Side-chain swaps in a minibinder against DinB

The binder covers a long loop and parts of the neighboring helices on DinB, a damage-inducible protein from Gammaproteobacteria. This surface mixes nonpolar side chains, charged groups and exposed backbone. Every structure and outcome here is a computed prediction, with no affinity measurement behind it.

Target sequence: MTDIYKISKESLLLLAEYNVWATQRLLNSLKPLSDDELHCDAGLFFGSILGTLNHLLVGEHLLWYARFAQSISPKMTLNAIVEQDPVQLFIELESRAKNWITFLEQLDQENLNSQFSYQTASGEAKCLPYAATLLHVFKHATQHRGQITAALTGLGYECPELDLVYMLVEKHASFLDTE

Starting binder, 94 residues: GVAEVEALFEELNQLVADFFEGVKGLDAEEANVLKNEFLAFFGKRYNGVWEAIEEADLTDEQRAAFTNQLRVTLRRLASSPQFIAVYEKTRSLN

The two are predicted to dock like this:
Amino acid sequence: MTDIYKISKESLLLLAEYNVWATQRLLNSLKPLSDDELHCDAGLFFGSILGTLNHLLVGEHLLWYARFAQSISPKMTLNAIVEQDPVQLFIELESRAKNWITFLEQLDQENLNSQFSYQTASGEAKCLPYAATLLHVFKHATQHRGQITAALTGLGYECPELDLVYMLVEKHASFLDTE
Amino acid sequence: GVAEVEALFEELNQLVADFFEGVKGLDAEEANVLKNEFLAFFGKRYNGVWEAIEEADLTDEQRAAFTNQLRVTLRRLASSPQFIAVYEKTRSLN
């Protein structure tokens, strides 16, 4: 099968910008939660809100960013909690999300139209369409942010507005002018 | 054993230190070449340490501690201000 998943650098930059914006809004909404609320089993696939945030640190940043931006395919155990302190975890997630923008700014469209080769955390070789695999990274982050907002609502907190359109409204018009 | 795994960590950390020293004074094109060579070598050494941890005669507690130390090594490199500065220096090259 010929790879014809043409995705522009500009589209991926929009998604990377959204990833930063949504991460910051989600983490701000989590600040009022107690340590107990962050650590408790919320019924999520990774158990707790903190567990899901750790999965984002491991999967998105220690694995995918290393693969794409550093050409390193690390082996590791996927089920570890790498940061127990919510303050440090929030700081690191916010900071690292910005790295995707810097990476994409340096990437040319010819690379995006090619194949991406990497090894999984257990060492299995993969070769997939480059742009579609990078798109997956942002889709993965969006999926887990959605899981966290479900847990947040389940604890009785207000759900943050994370739809992409709210970012666009913020950046391109006064919010008061649009409603 | 423990000593052999610890020696591999020292080598991995020395590789990072040598890179940051070697990249000083290089122009963006030279720095980019050295960065890419370093990353390839770092990746191989990192995975070599992982394999040594798996193969070494260690207690479960020792294996977990070394596995965590290896993850911390990768995490710190990716967030290192020195490493980020090299990426910024070479950002116009693709």

Each candidate is made from the current lead, initially the starting binder, and compared with it.

Problem: Is Y87F, in the binder's fourth helix, likely to strengthen binding?

Solution: No, it is predicted to weaken it. Binder Y87 hydrogen-bonds to the backbone of target A69. Phenylalanine lacks the hydroxyl, so a polar tip may matter, though this candidate cannot be placed reliably.

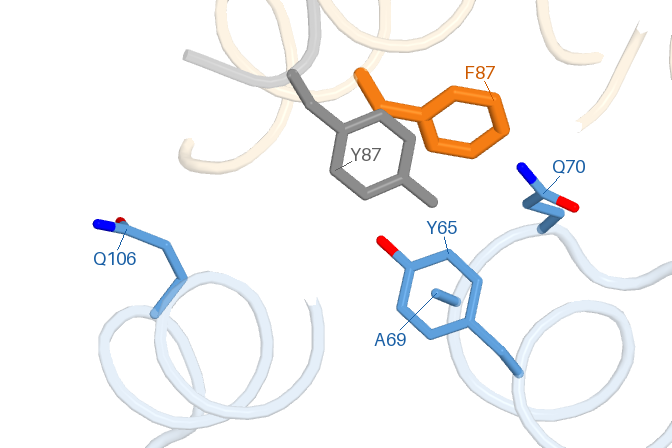
Y87F near target Y65, A69 and Q70, with the old side chain gray, the new one orange and target residues blue. The close-ups each come from a single predicted structure, whose polar contacts are dashed; the discussion ignores those that don't recur across predictions.

Problem: Determine whether F42Y, in the binder's second helix, retains, exceeds or falls short of the current lead's binding.

Solution: It falls short in the prediction. Binder F42 only grazes target I72. The tyrosine candidate's position is uncertain, leaving the loss unexplained.

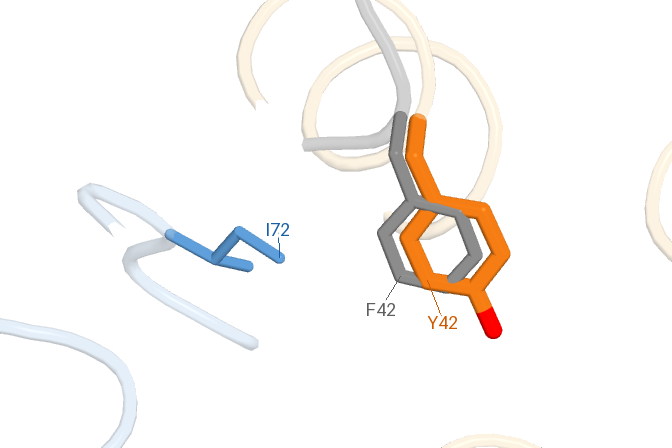
F42Y beside target I72.

Problem: After R75Y in its third helix and S92G in a loop, does the binder bind more or less avidly?

Solution: More avidly, the prediction suggests, and both swaps carry forward. Binder R75 forms salt bridges with target E83 and E92. Tyrosine gives these up but still lies against both residues, hydrogen-bonds to target E83 and adds packing against target L57 and V82, which may suit its ring. Binder G92 brushes target Q106, where serine has no lasting contact. Neither swap can be credited alone.

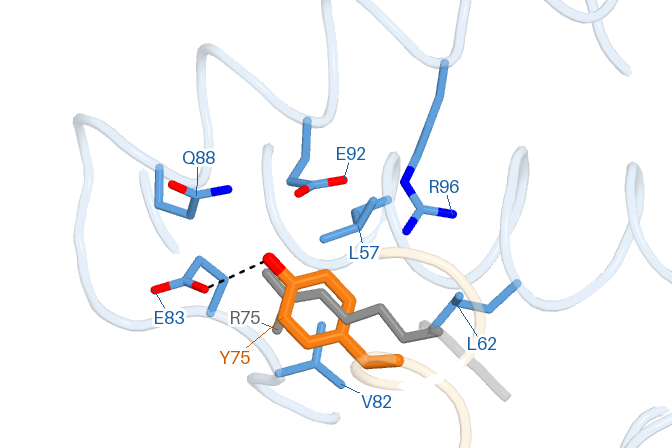
R75Y among target L57, L62, V82, E83 and E92.

Problem: Is R71A, in the binder's third helix, likely to strengthen binding?

Solution: Yes, the predicted gain is large, and this becomes the current lead. Binder R71 rests against target M76 and A80 and hydrogen-bonds to target T77. Alanine keeps only the methionine contact, but binder W50, N68 and V72 gain contacts with target T77, the I81 backbone and V82, respectively. A small side chain may let the surfaces settle together.

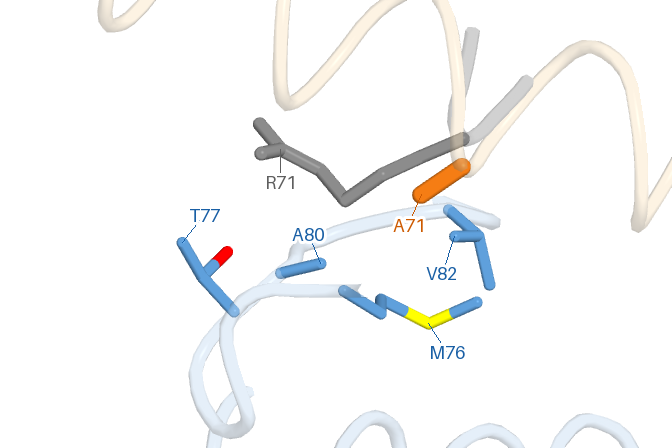
R71A with target M76, T77, A80 and V82.

Problem: Does W50D, in the binder's second helix, retain, exceed or fall short of the current lead's binding?

Solution: It is predicted to fall far short. Binder W50 spreads across target K75, M76 and T77. A short, charged aspartate probably cannot replace that broad face, and no dependable arrangement emerges.

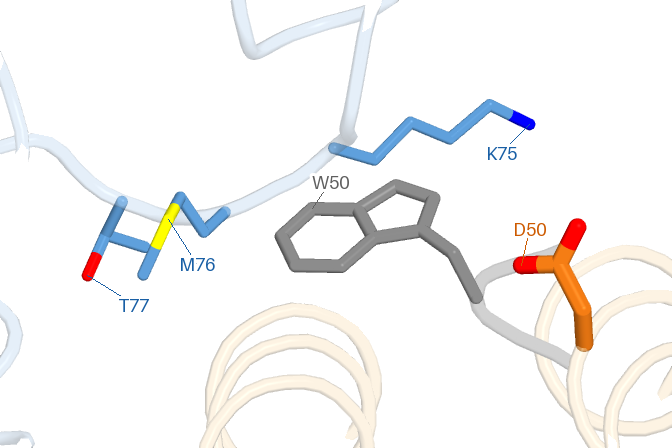
W50D with target K75, M76 and T77.

Problem: After A71D and L74I in its third helix, does the binder bind more or less avidly?

Solution: Less avidly, by the prediction. Binder D71 adds hydrogen bonds to target T77, while binder I74 keeps leucine's contact with target P74 and also reaches target M76. However, binder N47 loses its bonds to the backbone of target S73 and K75, which may outweigh the additions.

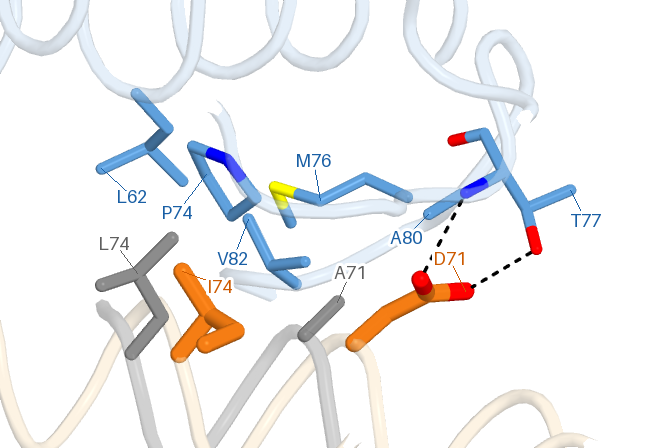
A71D and L74I near target P74, M76, T77 and A80.

Problem: Is the binder swap L74I alone likely to strengthen binding?

Solution: No, it is predicted to be neutral and is not kept. Both side chains sit against target P74. This points to aspartate as the previous candidate's liability, and suggests that binder position 71 prefers a small, uncharged residue.

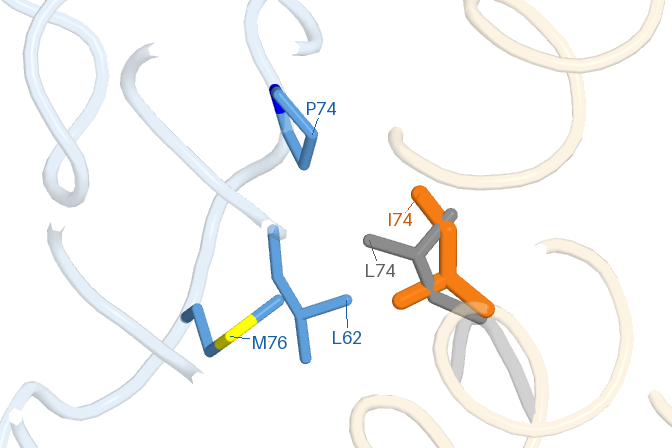
L74I near target L62, P74 and M76.

Problem: Determine how G43W, in the binder's second helix, compares with the current lead.

Solution: It retains about the same predicted binding and is set aside. Glycine scarcely reaches target I72, whereas tryptophan covers target I72 and P74. Binder L39 and Y46 lose packing on that same stretch, so the ring may merely trade contacts with its neighbors.

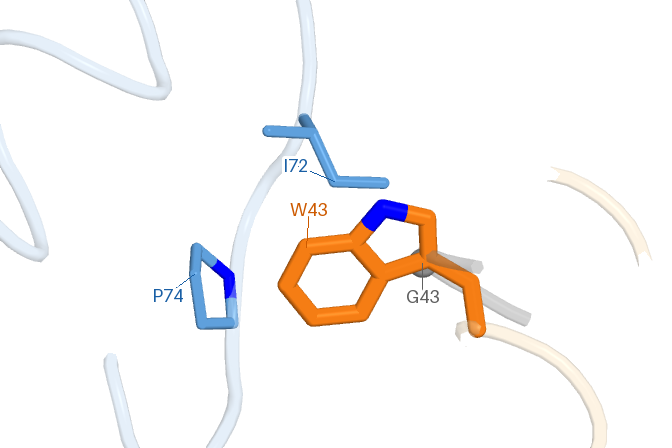
G43W beside target I72 and P74.

Problem: After W50Q, does the binder bind more or less avidly?

Solution: Far less avidly, the prediction indicates. Tryptophan's contact with target K75, M76 and T77 gives way to an uncertain placement. Glutamine is neutral yet fares like aspartate, which implicates loss of the ring more than charge.

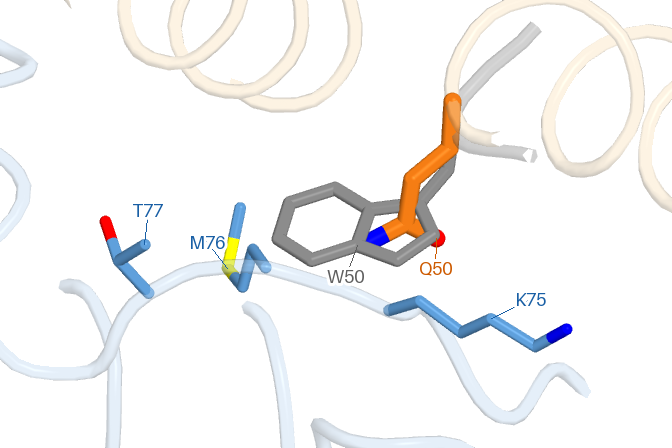
W50Q with target K75, M76 and T77.

Problem: Are L39K and R76N, in the binder's second and third helices, likely to strengthen binding?

Solution: No, together they are expected to weaken it. Binder K39 keeps leucine's contact with target I72 and adds a hydrogen bond to the backbone of target Q70. But binder R76's salt bridge to target E83 disappears, and binder N47 lets go of the target loop. The blame cannot be assigned to either swap.

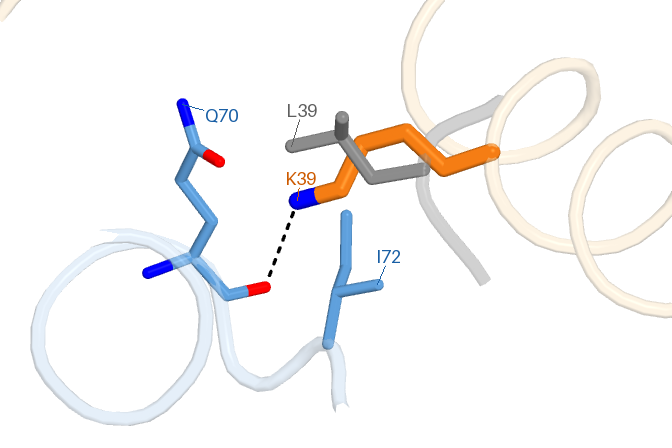
L39K beside target Q70 and I72.

Problem: Does N47V, in the binder's second helix, retain, exceed or fall short of the current lead's binding?

Solution: Its computed binding falls far short. Asparagine's amide hydrogen-bonds to the backbone of target S73 and K75. Valine's nonpolar side chain cannot, and only skims the lysine. Binder Y46, W50 and E51 also lose contacts, suggesting that the amide holds this helix in register with the loop.

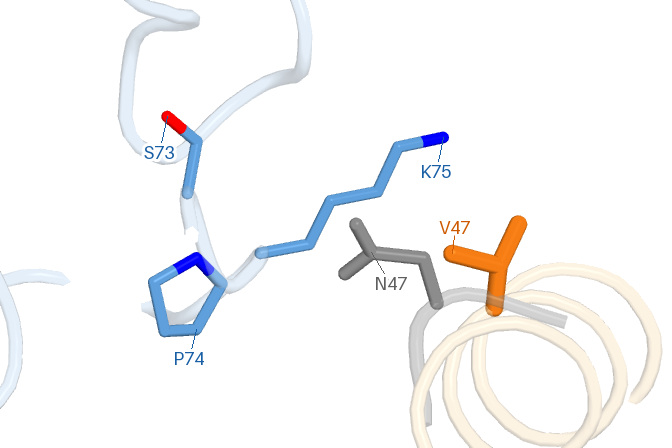
N47V with target S73, P74 and K75.

Problem: After W50F in its second helix and T67Q in its third, does the binder bind more or less avidly?

Solution: Apparently neither; predicted binding looks unchanged, and the current lead stays. Binder F50 still covers target K75 and M76 but loses target T77, which binder Q67 now meets more fully than threonine does. A smaller ring may suffice, though glutamine could be compensating.

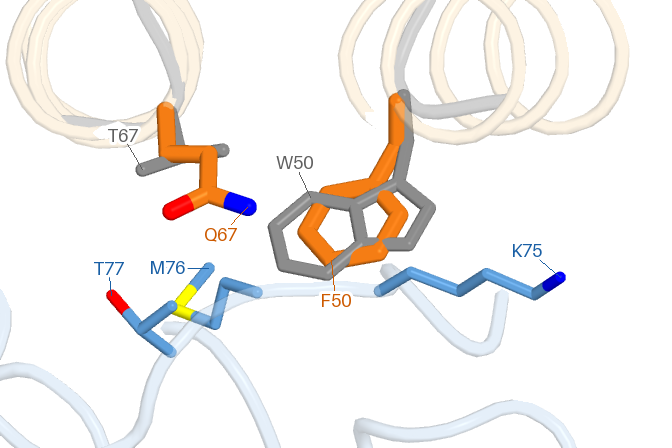
W50F and T67Q with target K75, M76 and T77.

Problem: Is F83R, in the binder's fourth helix, likely to strengthen binding?

Solution: No, modelled binding weakens. Binder F83 lightly touches target Q70, and arginine finds no stable partner. Binder S79 loses hydrogen bonds to target E92 and R96, and binder W50 leaves target T77, so phenylalanine may support the interface indirectly.

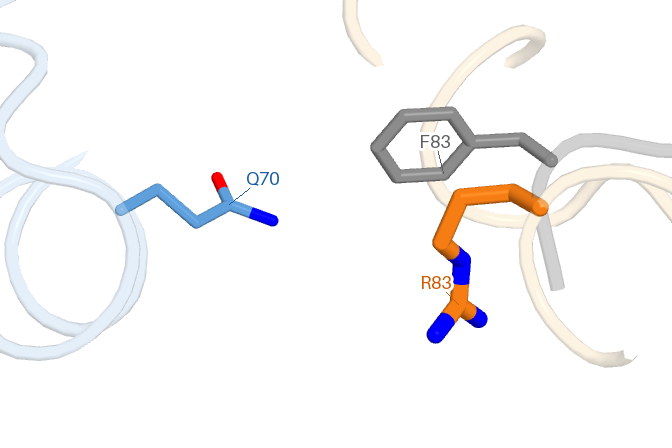
F83R near target Q70.

Problem: Determine whether the binder swap N47H matches, exceeds or falls short of the current lead.

Solution: It falls short in predicted binding. Histidine keeps the backbone bond to target K75 but not to target S73, and nearby packing thins. Preserving part of asparagine's role may explain why it costs less than valine.

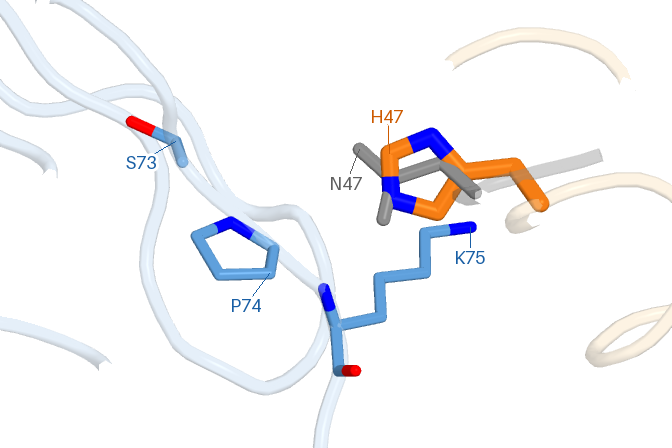
N47H with target S73, P74 and K75.

Problem: After Y87E, does the binder bind more or less avidly?

Solution: More avidly, as modelled, and the swap is kept. By now binder Y87 only grazes target Y65 and A69, and glutamate similarly brushes target Y65 and Q70. The backbone of binder A78 gains a hydrogen bond to target R96, while binder S79 loses its bonds and binder Y75 leaves target L62. These exchanges do not clearly explain the gain.

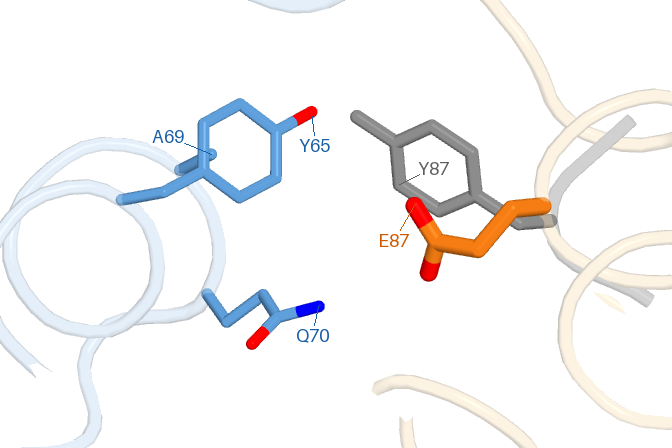
Y87E near target Y65, A69 and Q70.

Problem: Is E51R, in the binder's second helix, likely to strengthen binding?

Solution: No, the prediction is neutral, and the current lead stands. Binder E51 forms a salt bridge with target K75, whereas arginine puts a like charge nearby. The bridge seems to contribute little, perhaps because water screens the charges.

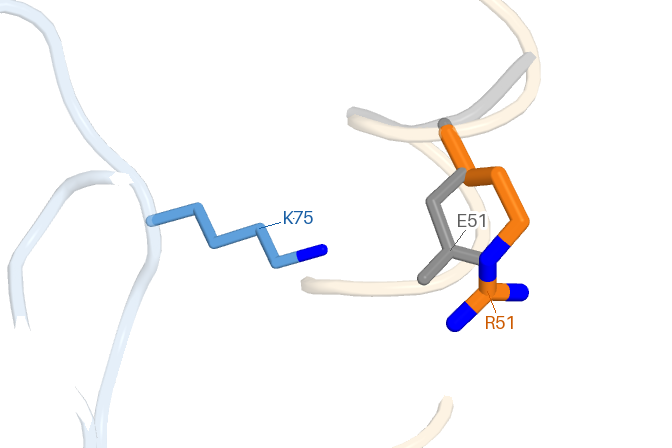
E51R beside target K75.

The best design overall carries R71A, R75Y, Y87E and S92G. It is predicted to bind far better than the start, with a confidently modelled interface.

Final sequence: GVAEVEALFEELNQLVADFFEGVKGLDAEEANVLKNEFLAFFGKRYNGVWEAIEEADLTDEQRAAFTNQLAVTLYRLASSPQFIAVEEKTRGLN

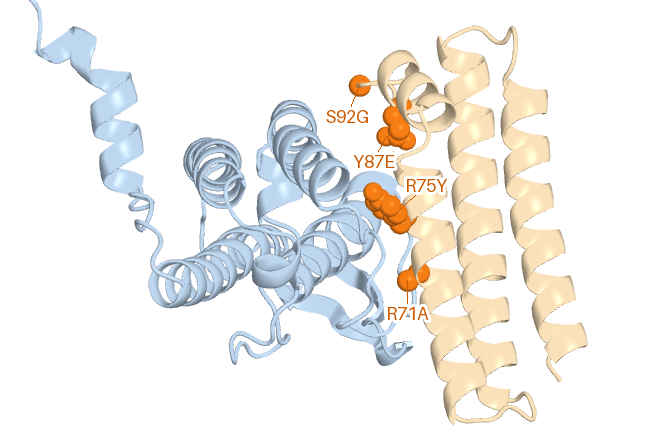
The final complex, with the target pale blue, the binder pale orange and side chains that differ from the start as orange spheres.

The predictions favor a binder that fits closely along DinB's loop. Binder position 47 wants asparagine to bond with the backbone of target S73 and K75, and binder position 50 wants an aromatic face over target K75 and M76. At binder position 71, alanine against target M76 is preferred to arginine or aspartate. Binder Y75, tested only alongside G92, appears to suit the mixed patch around target L57, V82 and E83, and glutamate is favored at binder position 87.

Binder position 74 accepts leucine or isoleucine, and position 51 accepts either charge. Above all, the predictions discourage valine at binder position 47 and polar replacements for the ring at 50. They also favor keeping binder F42 and F83, however slight their direct contact with the target.